The surface covered by the binder is mostly greasy. One helix near the start of the target offers Ile3, Val7 and Leu11, with the polar Asn6 and Thr10 among them. Val87 lies on a second helix, with Ser84 nearby. Positive charge sits at the edges, on Arg13 and Arg23. The target is a cytosolic protein from Fimbriimonas ginsengisoli, and the sequence shown may be only one domain of it.

Target sequence: MSISENVLWTLIRKEALGFGFKRQVPVGNYWLDFYCPEAKLCIEVDGEQHLLRADRDVRRDQALLEMGIKTIRVPSLDLFERTSAKVSAHLESITRECEQRSRRLRHEKRFGGER

The binder is a 65-residue minibinder built from three helices.

Starting binder sequence: GLERALEALSEVYEAESDEELARNKAGLQRALRELSDEERRLFRQIYQVVAPILEKMAARRARRR

In silico complex, binder last:
């Protein structure tokens, strides 16, 4: 794992945000950096090559979404900042998304799970 | 390795008693001795970012007690 991935993992492991994450999860032909099953949420740490692969990333994110998995992308540079403000903002965004999606998926399971 | 050292670091901030803190600090010390020079450099870079956040998380836990 990269330095940026290690920063993120140290902060989200052991349900630190209230949700369980797994690392390096295989889904189809893709490897997900971090994945929360309860929220069906993938977190990808984007390195410098992100700008060179934007079209591939869009196609990847859409394919995962068709499987019910949403992707949040975190720039690796934001995980190297001297201040923790950008890191904290990303953690809050991740937590909010997990809360919203887990609630939605639980509701679908109770009231719409006939397929 | 580096992952064990980072796990040991988070355990120090999770400690809820002086006795647990002492044990977890000893565990971190042991994990740091096992790092190569390169891994130790990486640990310091990661530490600068995560330590303030881990401290905030620990403070929030303490306020609930």
């Amino acid at each position: 794992m990269s330095i940026s991935e290690n920063v993120l993992w140290t902060l989200i492991r052991k349900e630190a945000l209230g949700f369980g994450f797994k690392r390096q999860v295989p889904v189809g032909n893709y490897w997900l950096d971090f994945y929360c099953p309860e929220a069906k949420l993938c977190i990808e740490v984007d390195g410098e090559q992100h700008l060179l692969r934007a079209d591939r990333d869009v196609r990847r994110d859409q394919a995962l979404l068709e499987m019910g998995i949403k992707t949040i992308r975190v720039p690796s540079l934001d995980l190297f900042e001297r201040t923790s403000a950008k890191v904290s903002a990303h953690l809050e965004s991740i937590t909010r998304e997990c809360e919203q999606r887990s609630r939605r998926l639980r509701h679908e399971k109770r009231f719409g799970g006939e397929r | 390795g580096l992952e064990r050292a980072l796990e040991a670091l988070s355990e120090v901030y999770e400690a809820e008693s002086d006795e647990e803190l002492a044990r977890n600090k000893a565990g971190l010390q042991r994990a740091l001795r096992e790092l190569s020079d390169e891994e130790r450099r990486l640990f310091r870079q990661i530490y600068q970012v995560v330590a303030p956040i881990l401290e905030k998380m620990a403070a929030r836990r303490a306020r609930r007690r």

Every structure and every binding outcome described here is computed, not measured.

In the starting model, binder helices 1 and 3 make the contacts. On helix 1, Leu6 rests against target Asn6, Glu7 pairs with target Arg13, and Glu3 pairs with target Arg23. On helix 3, Leu42, Ile46, Val49, Val50, Ile53 and Leu54 cover the greasy strip, and the backbone of Val49 hydrogen-bonds to target Ser84. Each candidate below changes the running best, which at first is this starting design.

### Candidate 1: L6N/S10G/L54I

Applied to the running best, L6N/S10G/L54I is predicted to disfavor binding. In the running best, binder Leu6 packs against target Asn6, binder Ser10 only grazes target Arg13, and binder Leu54 on helix 3 covers target Leu11. The model finds no reliable placement for the variant, so there are no new contacts to read. L6N swaps a greasy side chain for a polar one, which probably weakens the packing, but the three substitutions cannot be separated. The running best stands.

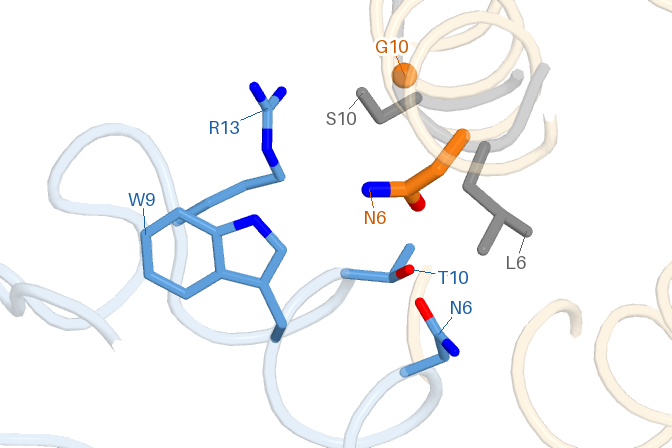
Binder substitutions L6N and S10G, laid onto the earlier pose, near target Asn6, Trp9, Thr10 and Arg13, with old side chains gray, new ones orange and target residues blue. In every panel, a dashed line is a polar contact in that particular model; some don't hold up in repeat predictions, and the text doesn't count them.

### Candidate 2: L6I/V49L/V50E

By the model's reckoning, the L6I/V49L/V50E variant is a weaker binder than the running best. Binder Val50, in the middle of helix 3, packs against target Val7, Thr10 and Leu11. Its neighbor Val49 touches target Val7 and also hydrogen-bonds to Ser84 through its backbone. The variant settles into no dependable pose. A likely contributor is V50E, which brings a negative charge to a greasy patch, though the other two changes may share the blame. None is kept.

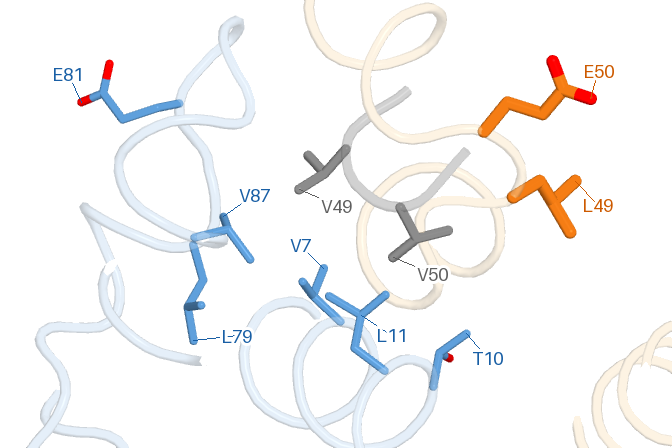
Binder substitutions V49L and V50E, laid onto the earlier pose, near target Val7, Thr10, Leu11, Leu79, Glu81 and Val87.

### Candidate 3: P52K

Engagement of the target by the P52K variant is predicted to wane. Binder Pro52 sits on helix 3 and makes only marginal contact with target Ser84. With lysine there, the predicted complex is no longer well defined. So slight a contact does not explain the loss, and its cause remains open. Proline stays.

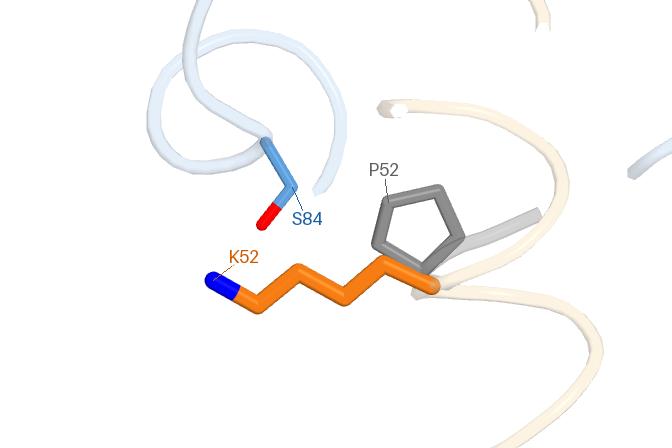
Binder substitution P52K near target Ser84.

### Candidate 4: L6Y

Regarding the target, the L6Y variant is predicted to be a worse binder than the running best. This substitution stands alone, so the result belongs to position 6 on helix 1. Leucine there packs against target Asn6, whereas the model cannot place the tyrosine variant with confidence. Tyrosine is larger and carries a polar hydroxyl, and the space beside Asn6 may not accommodate it. Leucine is retained.

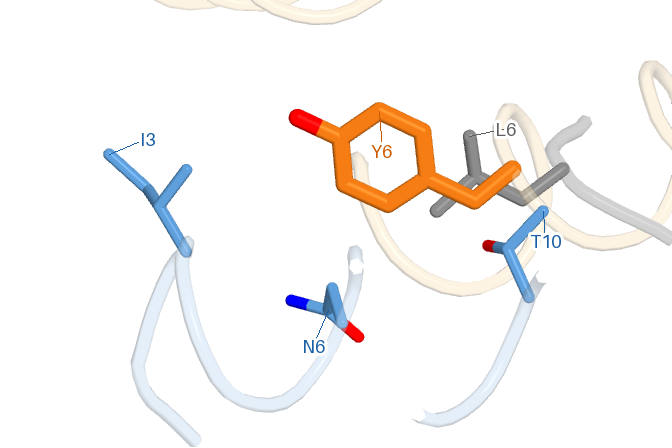
Binder substitution L6Y near target Ile3, Asn6 and Thr10.

### Candidate 5: Q45R

Effect on affinity, Q45R: essentially none expected. Binder Gln45, on helix 3, only skims target Ile3, and arginine holds no lasting contact at all. Elsewhere the contacts shuffle. Binder Glu14 now pairs with target Arg13 while Glu3 loses its pairing with Arg23, and Ile46 gains target Phe80 but gives up Asn6. Position 45 appears to lie at the rim, where a change of side chain costs little. The running best is unchanged.

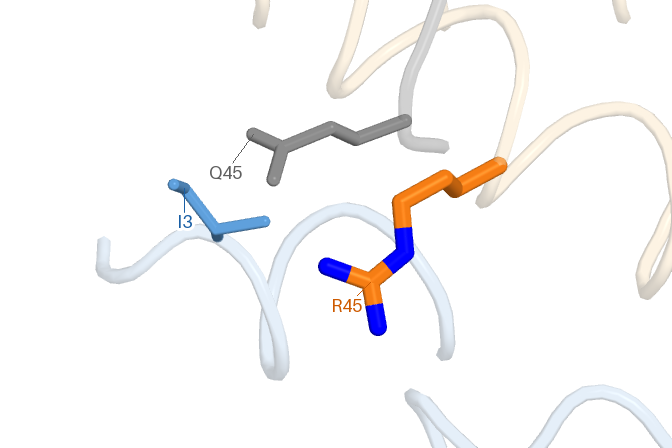
Binder substitution Q45R near target Ile3.

### Candidate 6: M57Q

Entry for M57Q; relative to the running best, predicted binding improves by a large margin. Binder Met57, toward the end of helix 3, lightly touches target Leu11 and Leu17. Glutamine in its place hydrogen-bonds to the backbone of Leu11. The polar side chain can make a bond that methionine's greasy one is poorly suited to, which plausibly accounts for part of the gain.

Other contacts move as well. Binder Leu2 now packs on target Ile3, Glu3 on Asn6, and Glu14 pairs with Arg13, while Glu7 no longer packs on Arg13. M57Q is carried forward.

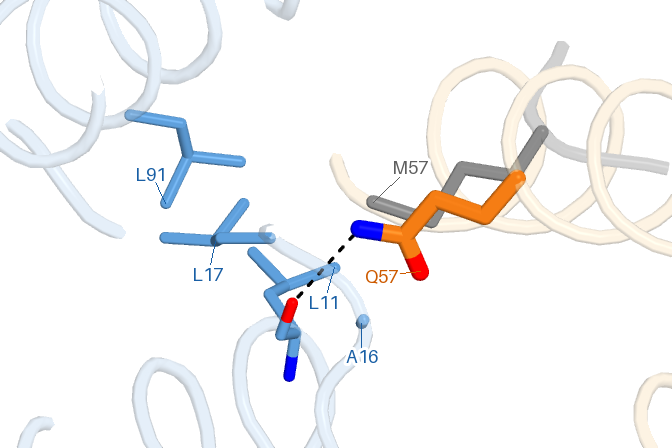
Binder substitution M57Q near target Leu11, Ala16, Leu17 and Leu91.

### Candidate 7: I46V/L54D

Applied to the running best, I46V/L54D is predicted to disfavor binding strongly. Both positions are on helix 3. Binder Ile46 packs against target Val7 and Phe80, and binder Leu54 against Thr10 and Leu11. No trustworthy pose emerges for the variant. L54D places a charge against greasy Leu11, probably the harsher change, while I46V merely trims a side chain. The pair was not split, so this remains a guess. Neither is kept.

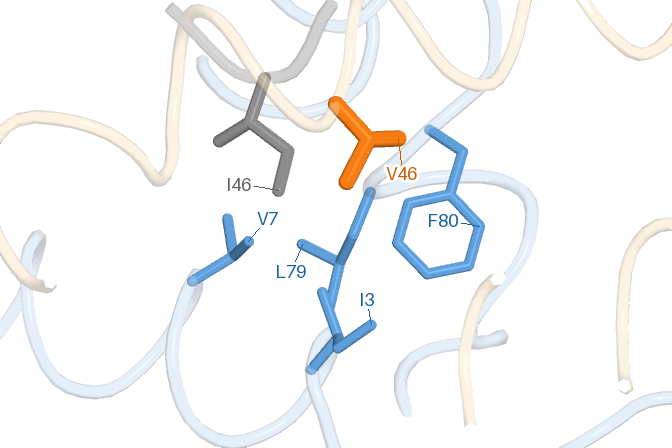
Binder substitution I46V near target Ile3, Val7, Leu79 and Phe80.

### Candidate 8: E14R/I46E

By the model's reckoning, the E14R/I46E variant is a much weaker binder than the running best. Binder Glu14, on helix 1, forms salt bridges with target Arg13 and Lys14. Binder Ile46 fills greasy space beside Val7 and Phe80. The predicted interface loses its definition once both change. Each substitution looks unfavorable on charge alone: E14R sets positive against positive, and I46E puts a charge among greasy side chains. Their separate costs are unknown. Both are dropped.

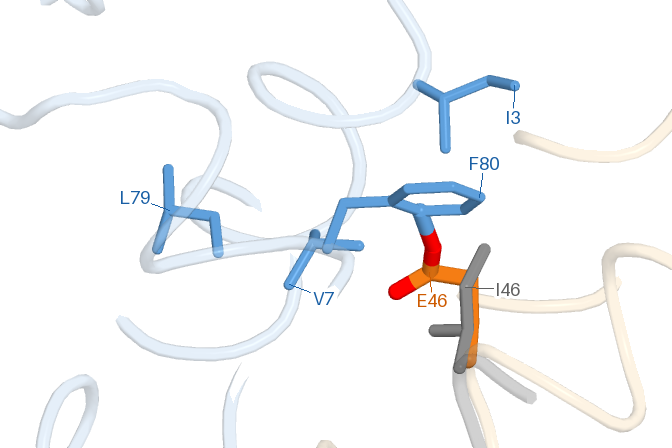
Binder substitution I46E near target Ile3, Val7, Leu79 and Phe80.

### Candidate 9: L2F/S10V/V49L

Engagement of the target by the L2F/S10V/V49L variant is predicted to wane sharply. In the running best, binder Leu2 packs on target Ile3, and Ser10 brushes Thr10 and Arg13. Binder Val49 packs on Phe80 and Val87, with its backbone bonded to Ser84. All three replacements are larger than the originals, so crowding is a reasonable suspicion. With no firm pose, the model cannot say where it occurs. The running best is unaltered.

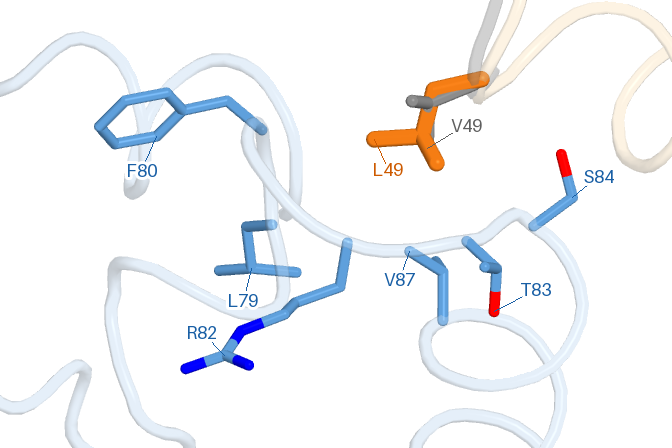
Binder substitution V49L near target Leu79, Phe80, Arg82, Thr83, Ser84 and Val87.

### Candidate 10: I46L/V50W

Regarding the target, the I46L/V50W variant is predicted to be a much worse binder than the running best. Binder Ile46 contacts target Val7 and Phe80, and binder Val50 packs on Leu11. Both new side chains are greasy, so polarity is not the obvious problem. Tryptophan is far bulkier than valine and may not fit against Leu11, but the contacts cannot confirm this because the pose is unreliable. Neither substitution is retained.

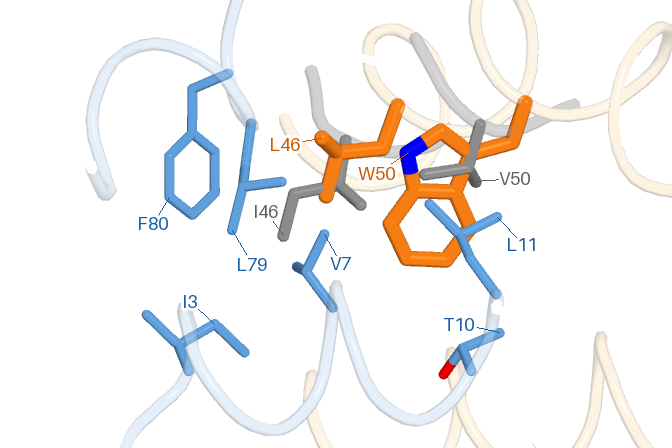
Binder substitutions I46L and V50W near target Ile3, Val7, Thr10, Leu11, Leu79 and Phe80.

### Candidate 11: L2I/R44E/Q45R

Effect on affinity, L2I/R44E/Q45R: beneficial, by the model's estimate. Binder residue 2 packs on target Ile3 as either leucine or isoleucine. Residue 44 has no lasting target contact before or after, and residue 45 just grazes Phe80 and Glu81 in both forms. Elsewhere, binder Leu42 gains packing on target Phe80 and Glu14 packs on Arg13, while Leu54 lets go of Thr10. The direct contacts do not explain the improvement, and no single substitution can claim it. All three are carried forward.

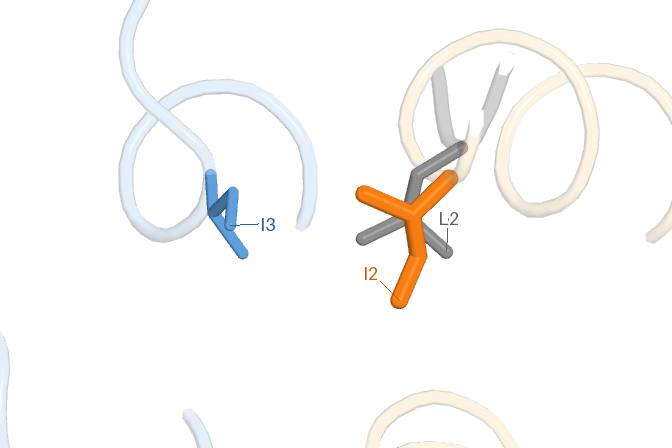
Binder substitution L2I near target Ile3.

### Candidate 12: E3D/S10A

Entry for E3D/S10A; relative to the running best, predicted binding improves. On helix 1, binder Glu3 packs on target Asn6. The shorter aspartate keeps that packing and adds a hydrogen bond to the same residue. Binder Ser10 packs on Arg13, and alanine packs on both Thr10 and Arg13. The added contacts at both positions may each help, but the pair was tested only together. Both join the running best.

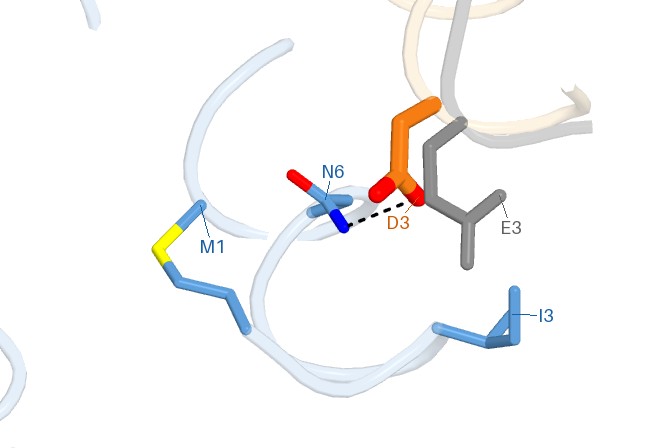
Binder substitution E3D near target Met1, Ile3 and Asn6.

### Candidate 13: I2L/L21K/E55Q

Applied to the running best, I2L/L21K/E55Q is predicted to be roughly binding-neutral. Binder Ile2 now only lightly touches target Ile3, and leucine packs on it more fully. Residues 21, on helix 2, and 55, on helix 3, hold no lasting target contact in either form. Binder Glu7 also gains a salt bridge with Arg13. These extra contacts bring no predicted benefit, and the contacts do not show why. The running best remains.

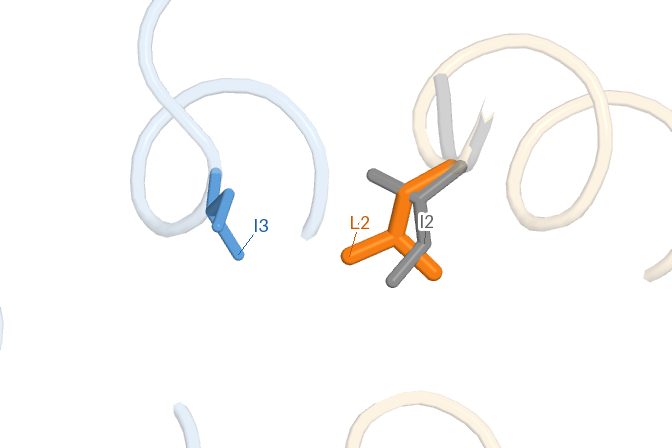
Binder substitution I2L near target Ile3.

### Candidate 14: D3N/L42F

By the model's reckoning, the D3N/L42F variant is about as good a binder as the running best. Binder Asp3 hydrogen-bonds to target Asn6. Asparagine keeps that bond, adds one to the backbone of Met1, and also packs on Ile3. On helix 3, Phe42 reaches Ile3 as well as Phe80, which Leu42 already covers. Both replacements preserve the character of the originals, polar at 3 and greasy at 42, which may be why little changes. They are not adopted.

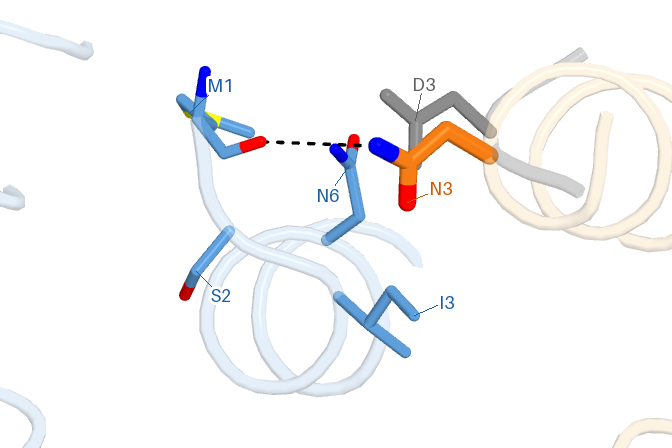
Binder substitution D3N near target Met1, Ser2, Ile3 and Asn6.

### Candidate 15: D18P

Engagement of the target by the D18P variant is predicted to persist essentially unchanged. Binder residue 18 lies on helix 2 and has no lasting target contact as aspartate or proline. That distance from the interface probably explains the flat result. Aspartate stays.

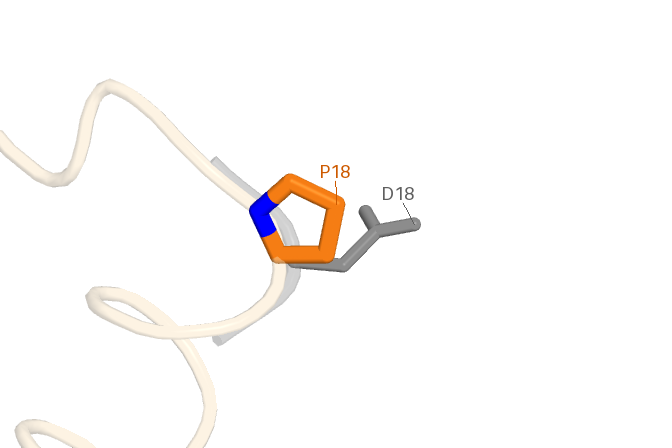
Binder substitution D18P, with no target residue close enough to be drawn.

### Candidate 16: E55Q

Regarding the target, the E55Q variant is predicted to be about as good a binder as the running best. Binder residue 55 is on helix 3 but holds no steady contact with the target in either form, so removing its charge likely matters little. Binder Val49 picks up packing on target Val87, with no predicted gain. Glutamate is kept.

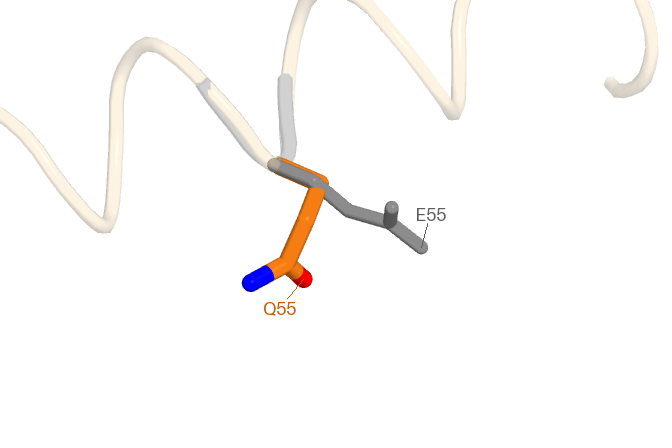
Binder substitution E55Q, with no target residue close enough to be drawn.

### What this target wants from a binder

The overall best is the design reached with E3D/S10A. It differs from the start by L2I, E3D, S10A, R44E, Q45R and M57Q, and is predicted to bind far better.

Final binder sequence: GIDRALEALAEVYEAESDEELARNKAGLQRALRELSDEERRLFERIYQVVAPILEKQAARRARRR

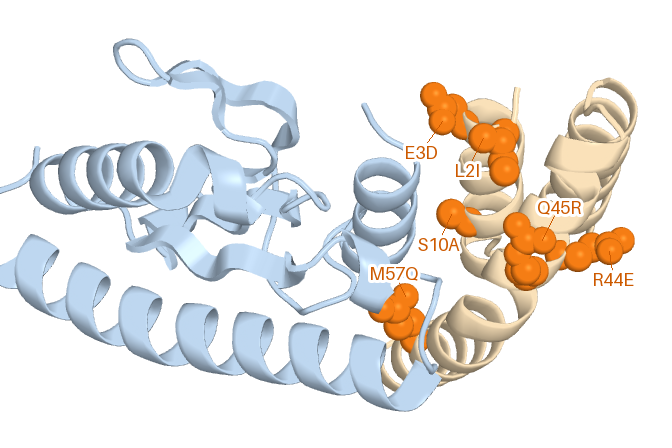
The whole final complex, with the target pale blue, the binder pale orange, and side chains that differ from the start shown as orange spheres.

The predictions favor a greasy ridge on helix 3. Binder Leu42 and Ile46 meet target Phe80, with Ile46 also on Val7. Val49 packs on Phe80 and bonds to Ser84 through its backbone, while Val50, Ile53 and Leu54 cover Leu11. At 46, 49, 50 and 54, every replacement tried came in a losing combination, so keeping the original side chains is the cautious choice. Charge at 46, 50 or 54 and tryptophan at 50 look especially risky. Position 42 seems to tolerate phenylalanine.

The clearest single lesson is at position 57, where glutamine, tested alone, gives a large predicted gain and bonds to the backbone of target Leu11.

On helix 1, the predictions favor leucine at 6, with tyrosine disfavored on its own. They also favor a small polar side chain at 3, facing target Asn6, and alanine at 10, though the evidence for both comes from paired changes. Glutamate at 14 suits the positive charge of target Arg13 and Lys14, and arginine there is best avoided. Leucine and isoleucine both seem workable at 2.

Away from the interface, positions 18 and 55 offer freedom but no predicted gain. Position 52 is a caution: its contact is slight, yet replacing proline with lysine is predicted to weaken binding.